The starting design is an antibody Fv set against a bacterial DUF3168 domain-containing protein. Its heavy chain (HC) covers a largely helical patch, while its light chain (LC) meets the neighbouring loops. Every structure and binding effect described here is a computed prediction, and nothing has been measured.

Target: MTWQPAPILFPDAELVLTGAFRGALAAHAAADVYVSRSVPSTRRPRMLILNRDGGASNGVRDRPRIRVRVWDETDQKATDLARLVLALAPSLSAWDDRILRAEILSGPYEVAEESGQALRYALLEFHLRGEAL

Starting design: VH: QVQLQQPGAELVKPGASVKLSCKASGYTSRKYFLHWVKQRPGRGLEWIGRIVPGLLIIKYNEKFKSKATLTVDKPSSTAYMQLSSLTSEDSAVYYCARIDYDYDYQFRYWGQGTTVTVSS VL: QAVVTQESALTTSPGETVTLTCRSSTGAGSLGGGLNWVQEKPDHLFTGLIGGGDDRNPGVPARFSGSLIGNKAALTITGAQTEDEAIYFCALAVGADWVFGGGTKLTVL

Co-folded model of the target and the binder:
Amino acid sequence: MTWQPAPILFPDAELVLTGAFRGALAAHAAADVYVSRSVPSTRRPRMLILNRDGGASNGVRDRPRIRVRVWDETDQKATDLARLVLALAPSLSAWDDRILRAEILSGPYEVAEESGQALRYALLEFHLRGEAL
Amino acid sequence: QVQLQQPGAELVKPGASVKLSCKASGYTSRKYFLHWVKQRPGRGLEWIGRIVPGLLIIKYNEKFKSKATLTVDKPSSTAYMQLSSLTSEDSAVYYCARIDYDYDYQFRYWGQGTTVTVSS
Amino acid sequence: QAVVTQESALTTSPGETVTLTCRSSTGAGSLGGGLNWVQEKPDHLFTGLIGGGDDRNPGVPARFSGSLIGNKAALTITGAQTEDEAIYFCALAVGADWVFGGGTKLTVL
């Protein structure tokens, strides 16, 4: 009988991370932040939007590079929320044990956009655990 | 599908304490907030507090901070709320309700409530 | 200290479109990801309808929709049915706390 190694399925990084951030933000007085992979058609006053922008995987870890966009009502509030989001990132394993590590690659940056709503941008790398099929 | 089981009624005396239970079944994830809500006739709904069972992180409405104590028994998937120093103002229906934070901030699942009656 | 305001009562007829509103005293900033709509039917039967302001719970009829209109949240029932007669609460996350509105009693004649 020939043994074959089990294939590894990594989770959808954006879904795992939005869920974990939603839990963490709610526990730190920020349950009113809209957390998603897509900006909603009716913009919310406070939003955290996560999108995968590359990253490699190997046989044991997925290493998604994540664009983090944070909106709030004022420049100061957007800065404060971005700082909170970056502070929570290393502890997300408490909220989902598939999240192994977080590193801040760059940011937060102030970014202007057409909506005029205050925006901060950061780039993070996460390490995620997969599951054998 | 999650179901939240609560006992239907508790009859208690003034000055005593009561411990209300909320047992989850059908979904064993630790990725949720469990909330407690008080309803009195004509007074709508009052949020009492919530607990994150996996992390034992608790937040109380300031109004209820000296009245309610939230705990969890992880092996049985049962949350508890103890109400102390009961008065007639504590007679109400008490609900547990659940937000699964891996979805959104939605009160999706509710228990059927425990009616607490404080009388002599 | 936030106050969440809803109409106390509304009356509609089967087939009509009715809109219930929810407003926070702290303005539009609190109408974010924590906005919920909950239905109470007789015998203390609570059902979550909408979370995140517009995300309909699975199994909830498509006639229920949520939206944000200016500084208010709205629950719209398109083609109301007699079984929709209930009390509707909105709930808002305010910081770490949750605040319920007073509830809207919807009568369907």

Numbering runs sequentially along each chain. Target W95 is surrounded by HC F33, V52, L55, I57 and Y101, and the CDR-H3 loop hydrogen-bonds to target R22. LC G33 and G34 pair with the backbone of target D32 and A31, while LC D54 forms a salt bridge with target R44.

## Step 1: LC G33P

Q: LC G33, in CDR-L1, shares a backbone hydrogen bond with target D32. What does G33P do?

A: Predicted binding is weaker, so glycine stays. Proline rests against target D32, V33 and Y34, but the hydrogen bond disappears. Its rigid ring and missing amide hydrogen probably suit this backbone pairing poorly.

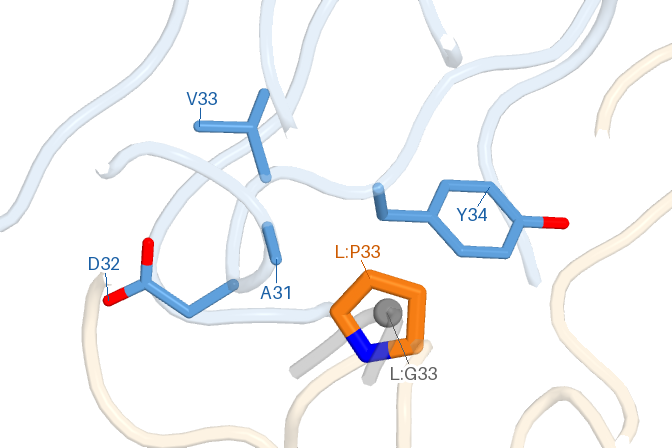
LC G33P beside target D32, V33 and Y34, with the old residue gray, the new one orange and target residues blue. The close-ups each come from a single predicted structure, whose polar contacts are dashed; the description keeps to bonds found in a majority of the models.

## Step 2: HC D102Y and D104G

Q: In CDR-H3, HC D102 grazes target G19 and R22, and HC D104 grazes R22 alone. How do D102Y and D104G fare together?

A: Predicted binding is stronger, and this design becomes the parent, the base for further substitutions. HC Y102 lies against target L15, V16 and G19 and hydrogen-bonds to target D96 and, through its backbone, R22. HC G104 remains peripheral. Tyrosine plausibly helps by covering nonpolar helix surface while offering a polar tip, though neither substitution is tested alone.

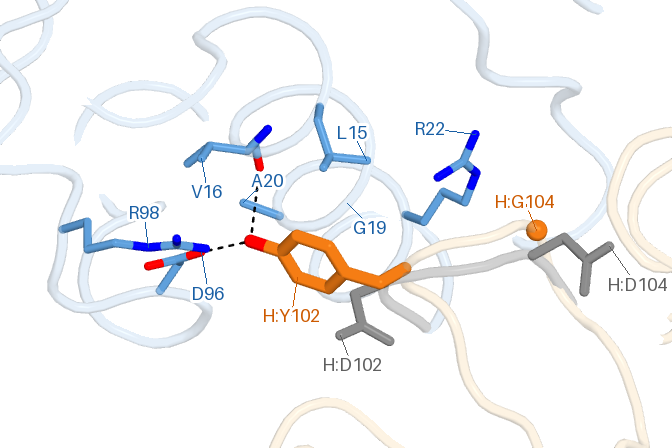
HC D102Y and D104G with target L15, V16, G19, R22 and D96.

## Step 3: HC L34M

Q: HC L34, in CDR-H1, has no stable contact with the target. Does L34M matter?

A: Predicted binding is essentially unchanged, and the parent stays. Methionine makes no lasting contact either, which likely explains the indifference.

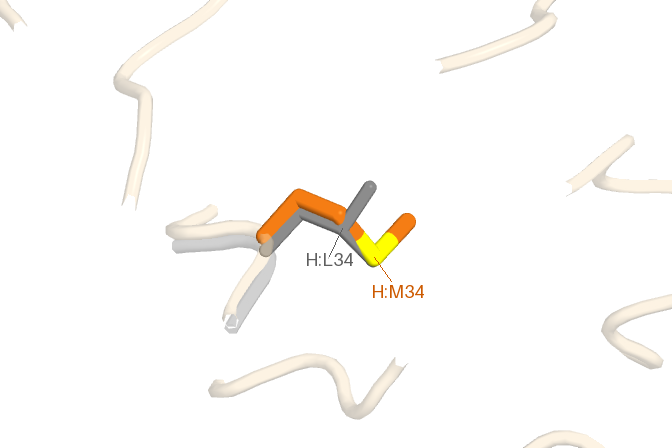
HC L34M, with no target residue near enough to draw.

## Step 4: HC G104E

Q: HC G104 only brushes target R22. What happens when G104E puts an acid back here?

A: There is little change in predicted binding, so glycine remains. Glutamate merely skims target R22, Y34 and V35, without forming a salt bridge.

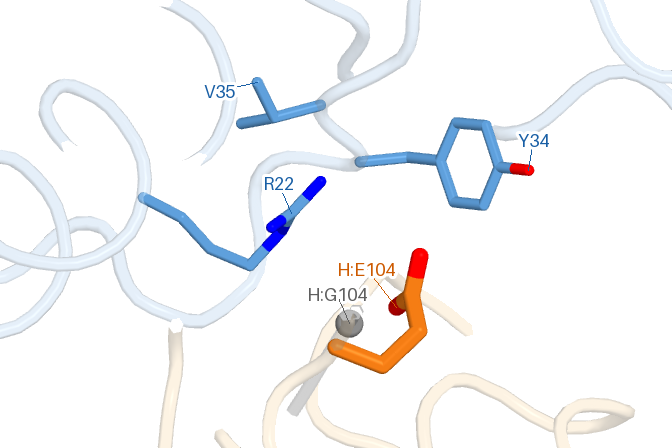
HC G104E near target R22, Y34 and V35.

## Step 5: HC Y101E

Q: HC Y101 nestles against target G19, R22, G23 and W95. What follows from Y101E?

A: Predicted binding is much weaker, and the substitution is dropped. Glutamate holds no steady contact, and neighbouring HC Y102 loses its packing against target G19. A small charged group seems a poor replacement for a broad ring on this mostly nonpolar surface.

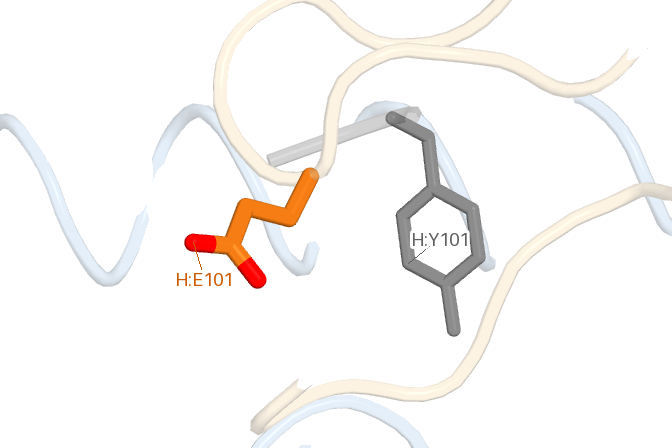
HC Y101E, with the old binder overlaid on the new pose and no target residue near enough to draw.

## Step 6: HC F33D

Q: HC F33, in CDR-H1, presses against target G23, A26 and W95. How does F33D compare?

A: It gives stronger predicted binding and joins the parent. Aspartate scarcely reaches target A26 and W95. Elsewhere, LC D54 gains a hydrogen bond to target Y34, HC R30 meets target R98 despite their like charges, and CDR-H3 loses some contacts with target R22. These mixed changes do not readily explain the gain.

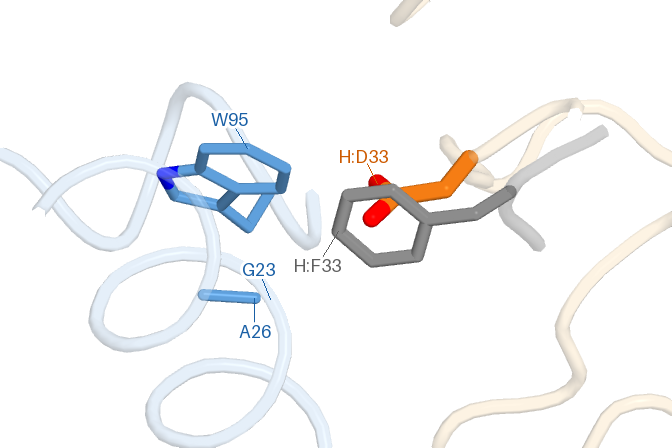
HC F33D beside target G23, A26 and W95.

## Step 7: HC Y101H and G104D

Q: HC Y101 covers target G19, R22, G23 and W95, its backbone bonded to R22, which HC G104 grazes. What do Y101H and G104D bring?

A: Predicted binding is far weaker, and neither is kept. No reliable bound arrangement emerges, so new contacts cannot be described. Since an acid is tolerated at HC 104 in step 4, losing tyrosine is the likelier cause, but the pair leaves this unproven.

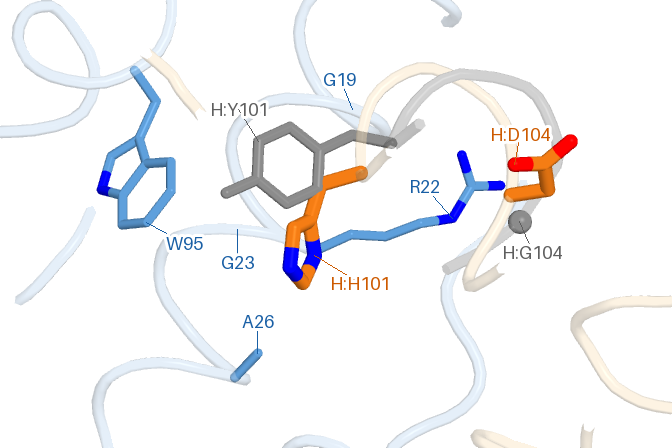
HC Y101H and G104D with target G19, R22, G23 and W95.

## Step 8: HC Y103P and LC W98F

Q: HC Y103 lightly touches target R22, and LC W98, in CDR-L3, sits against target A31. What is the effect of Y103P with W98F?

A: The pair makes predicted binding stronger, and both carry forward. The HC P103 backbone hydrogen-bonds to target R22, while LC F98 still meets target A31. HC K31 also gains a bond to the backbone of target A94. Proline may steady CDR-H3 in a useful shape, although the smaller LC ring could contribute too.

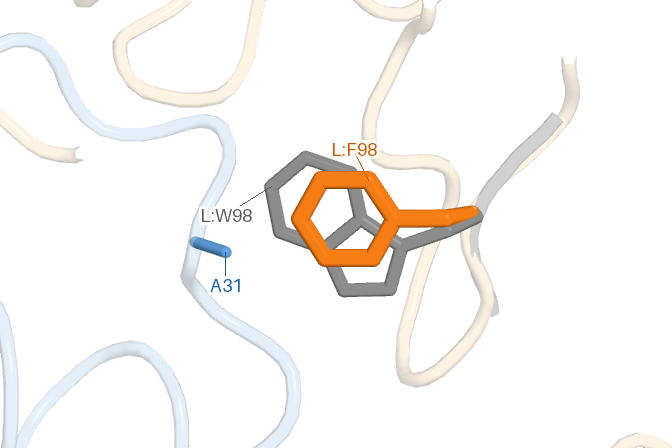
LC W98F beside target A31.

## Step 9: HC P103L and LC D54S

Q: HC P103 bonds through its backbone to target R22, and LC D54, in CDR-L2, pairs with the charge of target R44. How do P103L and D54S perform?

A: Predicted binding is weaker, so the parent stands. Leucine loses the backbone bond, and serine replaces the salt bridge with a hydrogen bond. A looser loop, the lost charge pairing or both could be responsible.

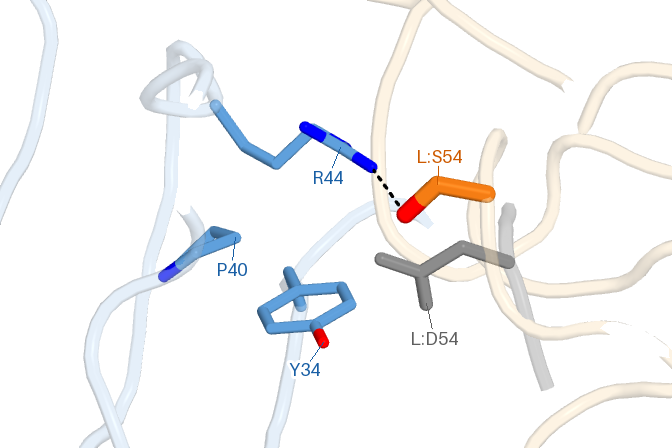
LC D54S with target Y34, P40 and R44.

## Step 10: LC L31F

Q: LC L31, in CDR-L1, just reaches target R44. What does the larger side chain of L31F do?

A: Predicted binding stays about level, and leucine is retained. Phenylalanine only skirts target R44 and P45, apparently too far out to bury much surface.

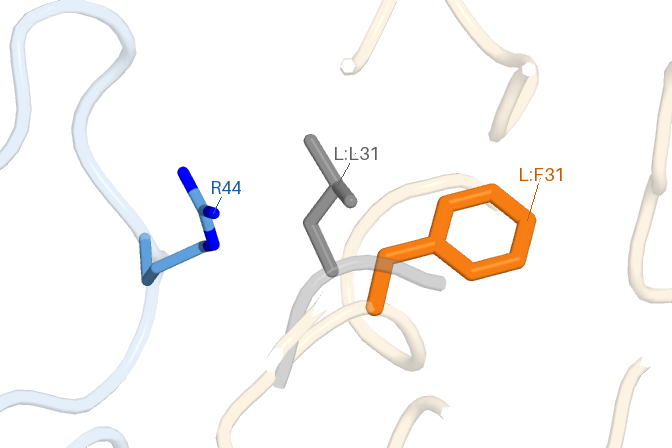
LC L31F near target R44.

## Step 11: HC K31W and LC G95N

Q: HC K31, in CDR-H1, lies along target W95 and bonds to the backbone of target A94. LC G95, in CDR-L3, brushes target A29 and A30. What comes of K31W with G95N?

A: The result is much weaker predicted binding, and both are discarded. HC W31 bonds to the backbone of target W95 and leans on target D96, while LC N95 grazes target A29. HC Y102 loses its bond to target D96, and HC Y105 its packing against target R22 and A31. Either larger residue may be disturbing CDR-H3.

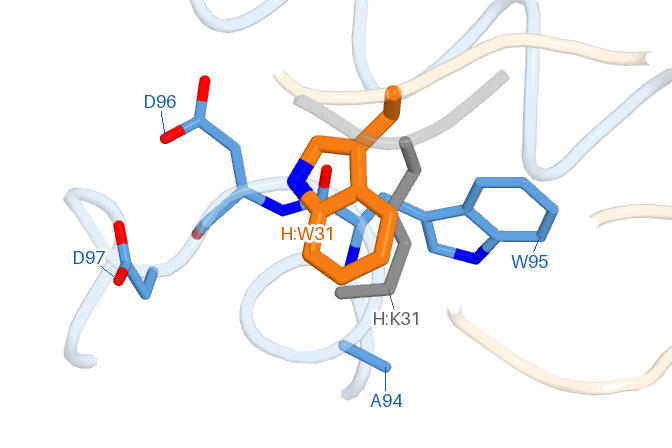
HC K31W beside target A94, W95 and D96.

## Step 12: HC Y101V

Q: HC Y101 now rests on target G19, G23 and W95, its backbone bonded to target R22. How does the nonpolar substitution Y101V fare?

A: Predicted binding is far weaker, so tyrosine stays. Valine keeps the backbone bond and touches target G19 and R22, but the packing against G23 and W95 is gone and the binder shifts. Valine is probably too short to span this patch.

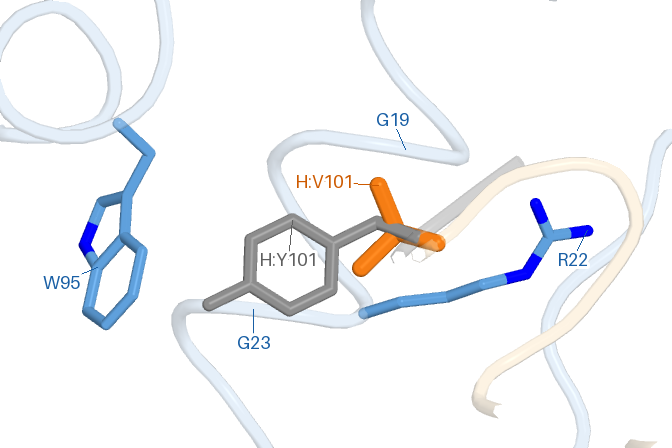
HC Y101V with target G19, R22, G23 and W95.

## Step 13: HC Y101R

Q: What if Y101R puts a long, flexible side chain where HC Y101 meets target G19, G23 and W95?

A: Predicted binding comes out weaker, and the parent is unchanged. Arginine lies against target G19 and W95 and hydrogen-bonds to their backbones, but loses target G23. HC I57 also loses its packing on target W95. Arginine's reach may explain why it costs less than valine or glutamate, though it seems not to reproduce the ring's fit.

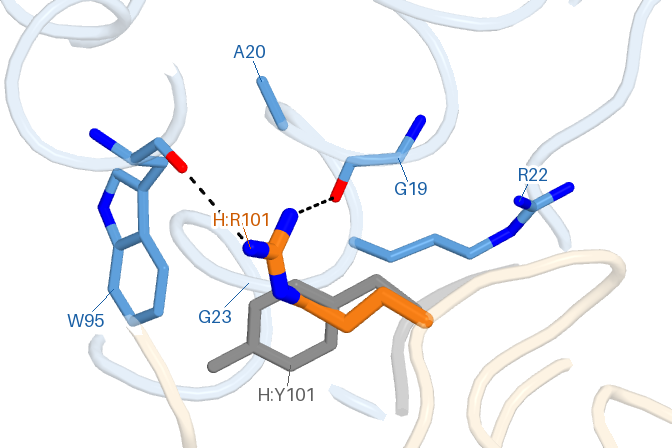
HC Y101R with target G19, R22, G23 and W95.

## Step 14: HC L55H and Y101R

Q: HC L55, in CDR-H2, contacts target A94 and W95, while HC Y101 spans target G19, G23 and W95. What happens when L55H accompanies Y101R?

A: Predicted binding is much weaker than the parent's, and neither is adopted. Histidine keeps leucine's contacts and adds a hydrogen bond to target W95. Arginine retains its hydrogen bonds but no longer packs against W95. Comparison with step 13 suggests that histidine adds a cost in this setting, perhaps by making the surroundings of W95 more polar.

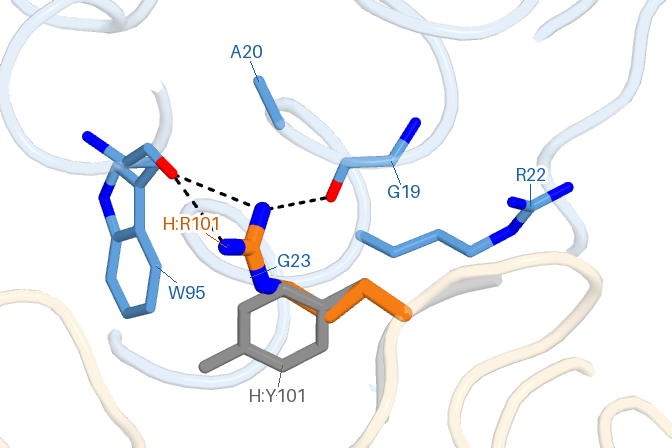
HC Y101R beside target G19, A20, R22, G23 and W95.

## Step 15: LC G95P

Q: LC G95 makes only glancing contact with target A29 and A30. What does G95P change?

A: Weaker predicted binding leaves glycine in place. Proline gains a backbone hydrogen bond with target A31 and touches target D32. However, HC Y105 and LC F98 lose their packing on target A31, and HC K31 its bond to target A94. The local gains appear not to cover these losses.

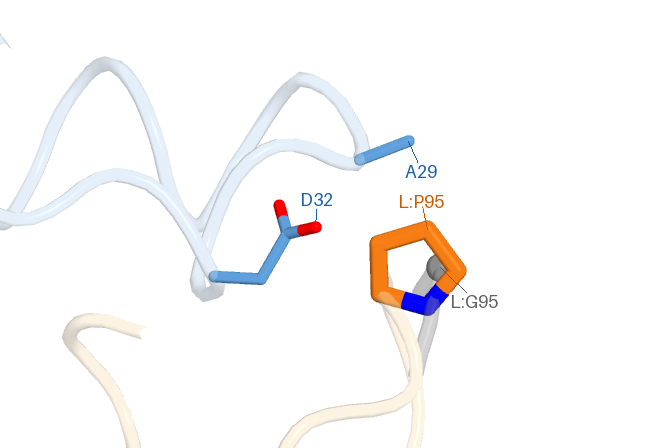
LC G95P near target A29 and D32.

## What this target wants

The best design comes from step 8. It carries HC F33D, D102Y, Y103P and D104G with LC W98F, and its predicted binding is much stronger than that of the start, with a confidently modelled interface.

Final design: VH: QVQLQQPGAELVKPGASVKLSCKASGYTSRKYDLHWVKQRPGRGLEWIGRIVPGLLIIKYNEKFKSKATLTVDKPSSTAYMQLSSLTSEDSAVYYCARIDYYPGYQFRYWGQGTTVTVSS VL: QAVVTQESALTTSPGETVTLTCRSSTGAGSLGGGLNWVQEKPDHLFTGLIGGGDDRNPGVPARFSGSLIGNKAALTITGAQTEDEAIYFCALAVGADFVFGGGTKLTVL

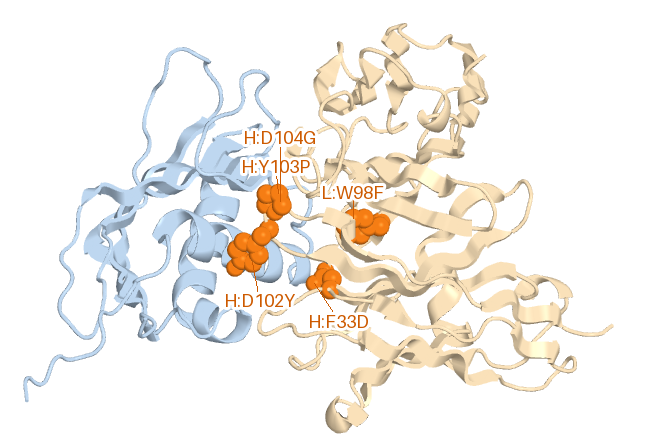
The final complex, with the target pale blue, the binder pale orange and side chains that differ from the start as orange spheres.

The predictions favor aromatic coverage of the target helix around G19 and G23. Tyrosine at HC 101 bridges that helix and target W95, outperforming every replacement tried. HC Y102 extends the coverage to target L15 and bonds to target D96, the HC P103 backbone engages target R22, and HC Y105 lies across target R22, A26 and A31. Nonpolar HC V52, L55 and I57 surround target W95 together with HC K31, although nearby HC 33 does better with aspartate than phenylalanine.

Along the target's loops, the favored design keeps LC G33 and G34 for backbone pairing, an aromatic LC 98 against target A31, and acidic LC D54 opposite target R44.

The predictions argue against charged or short residues at HC 101 and proline at LC 33 or 95. They also disfavor HC L55H alongside Y101R, HC P103L with LC D54S, and HC K31W with LC G95N. New contacts at a substituted position are worth weighing against those lost across the rest of the interface.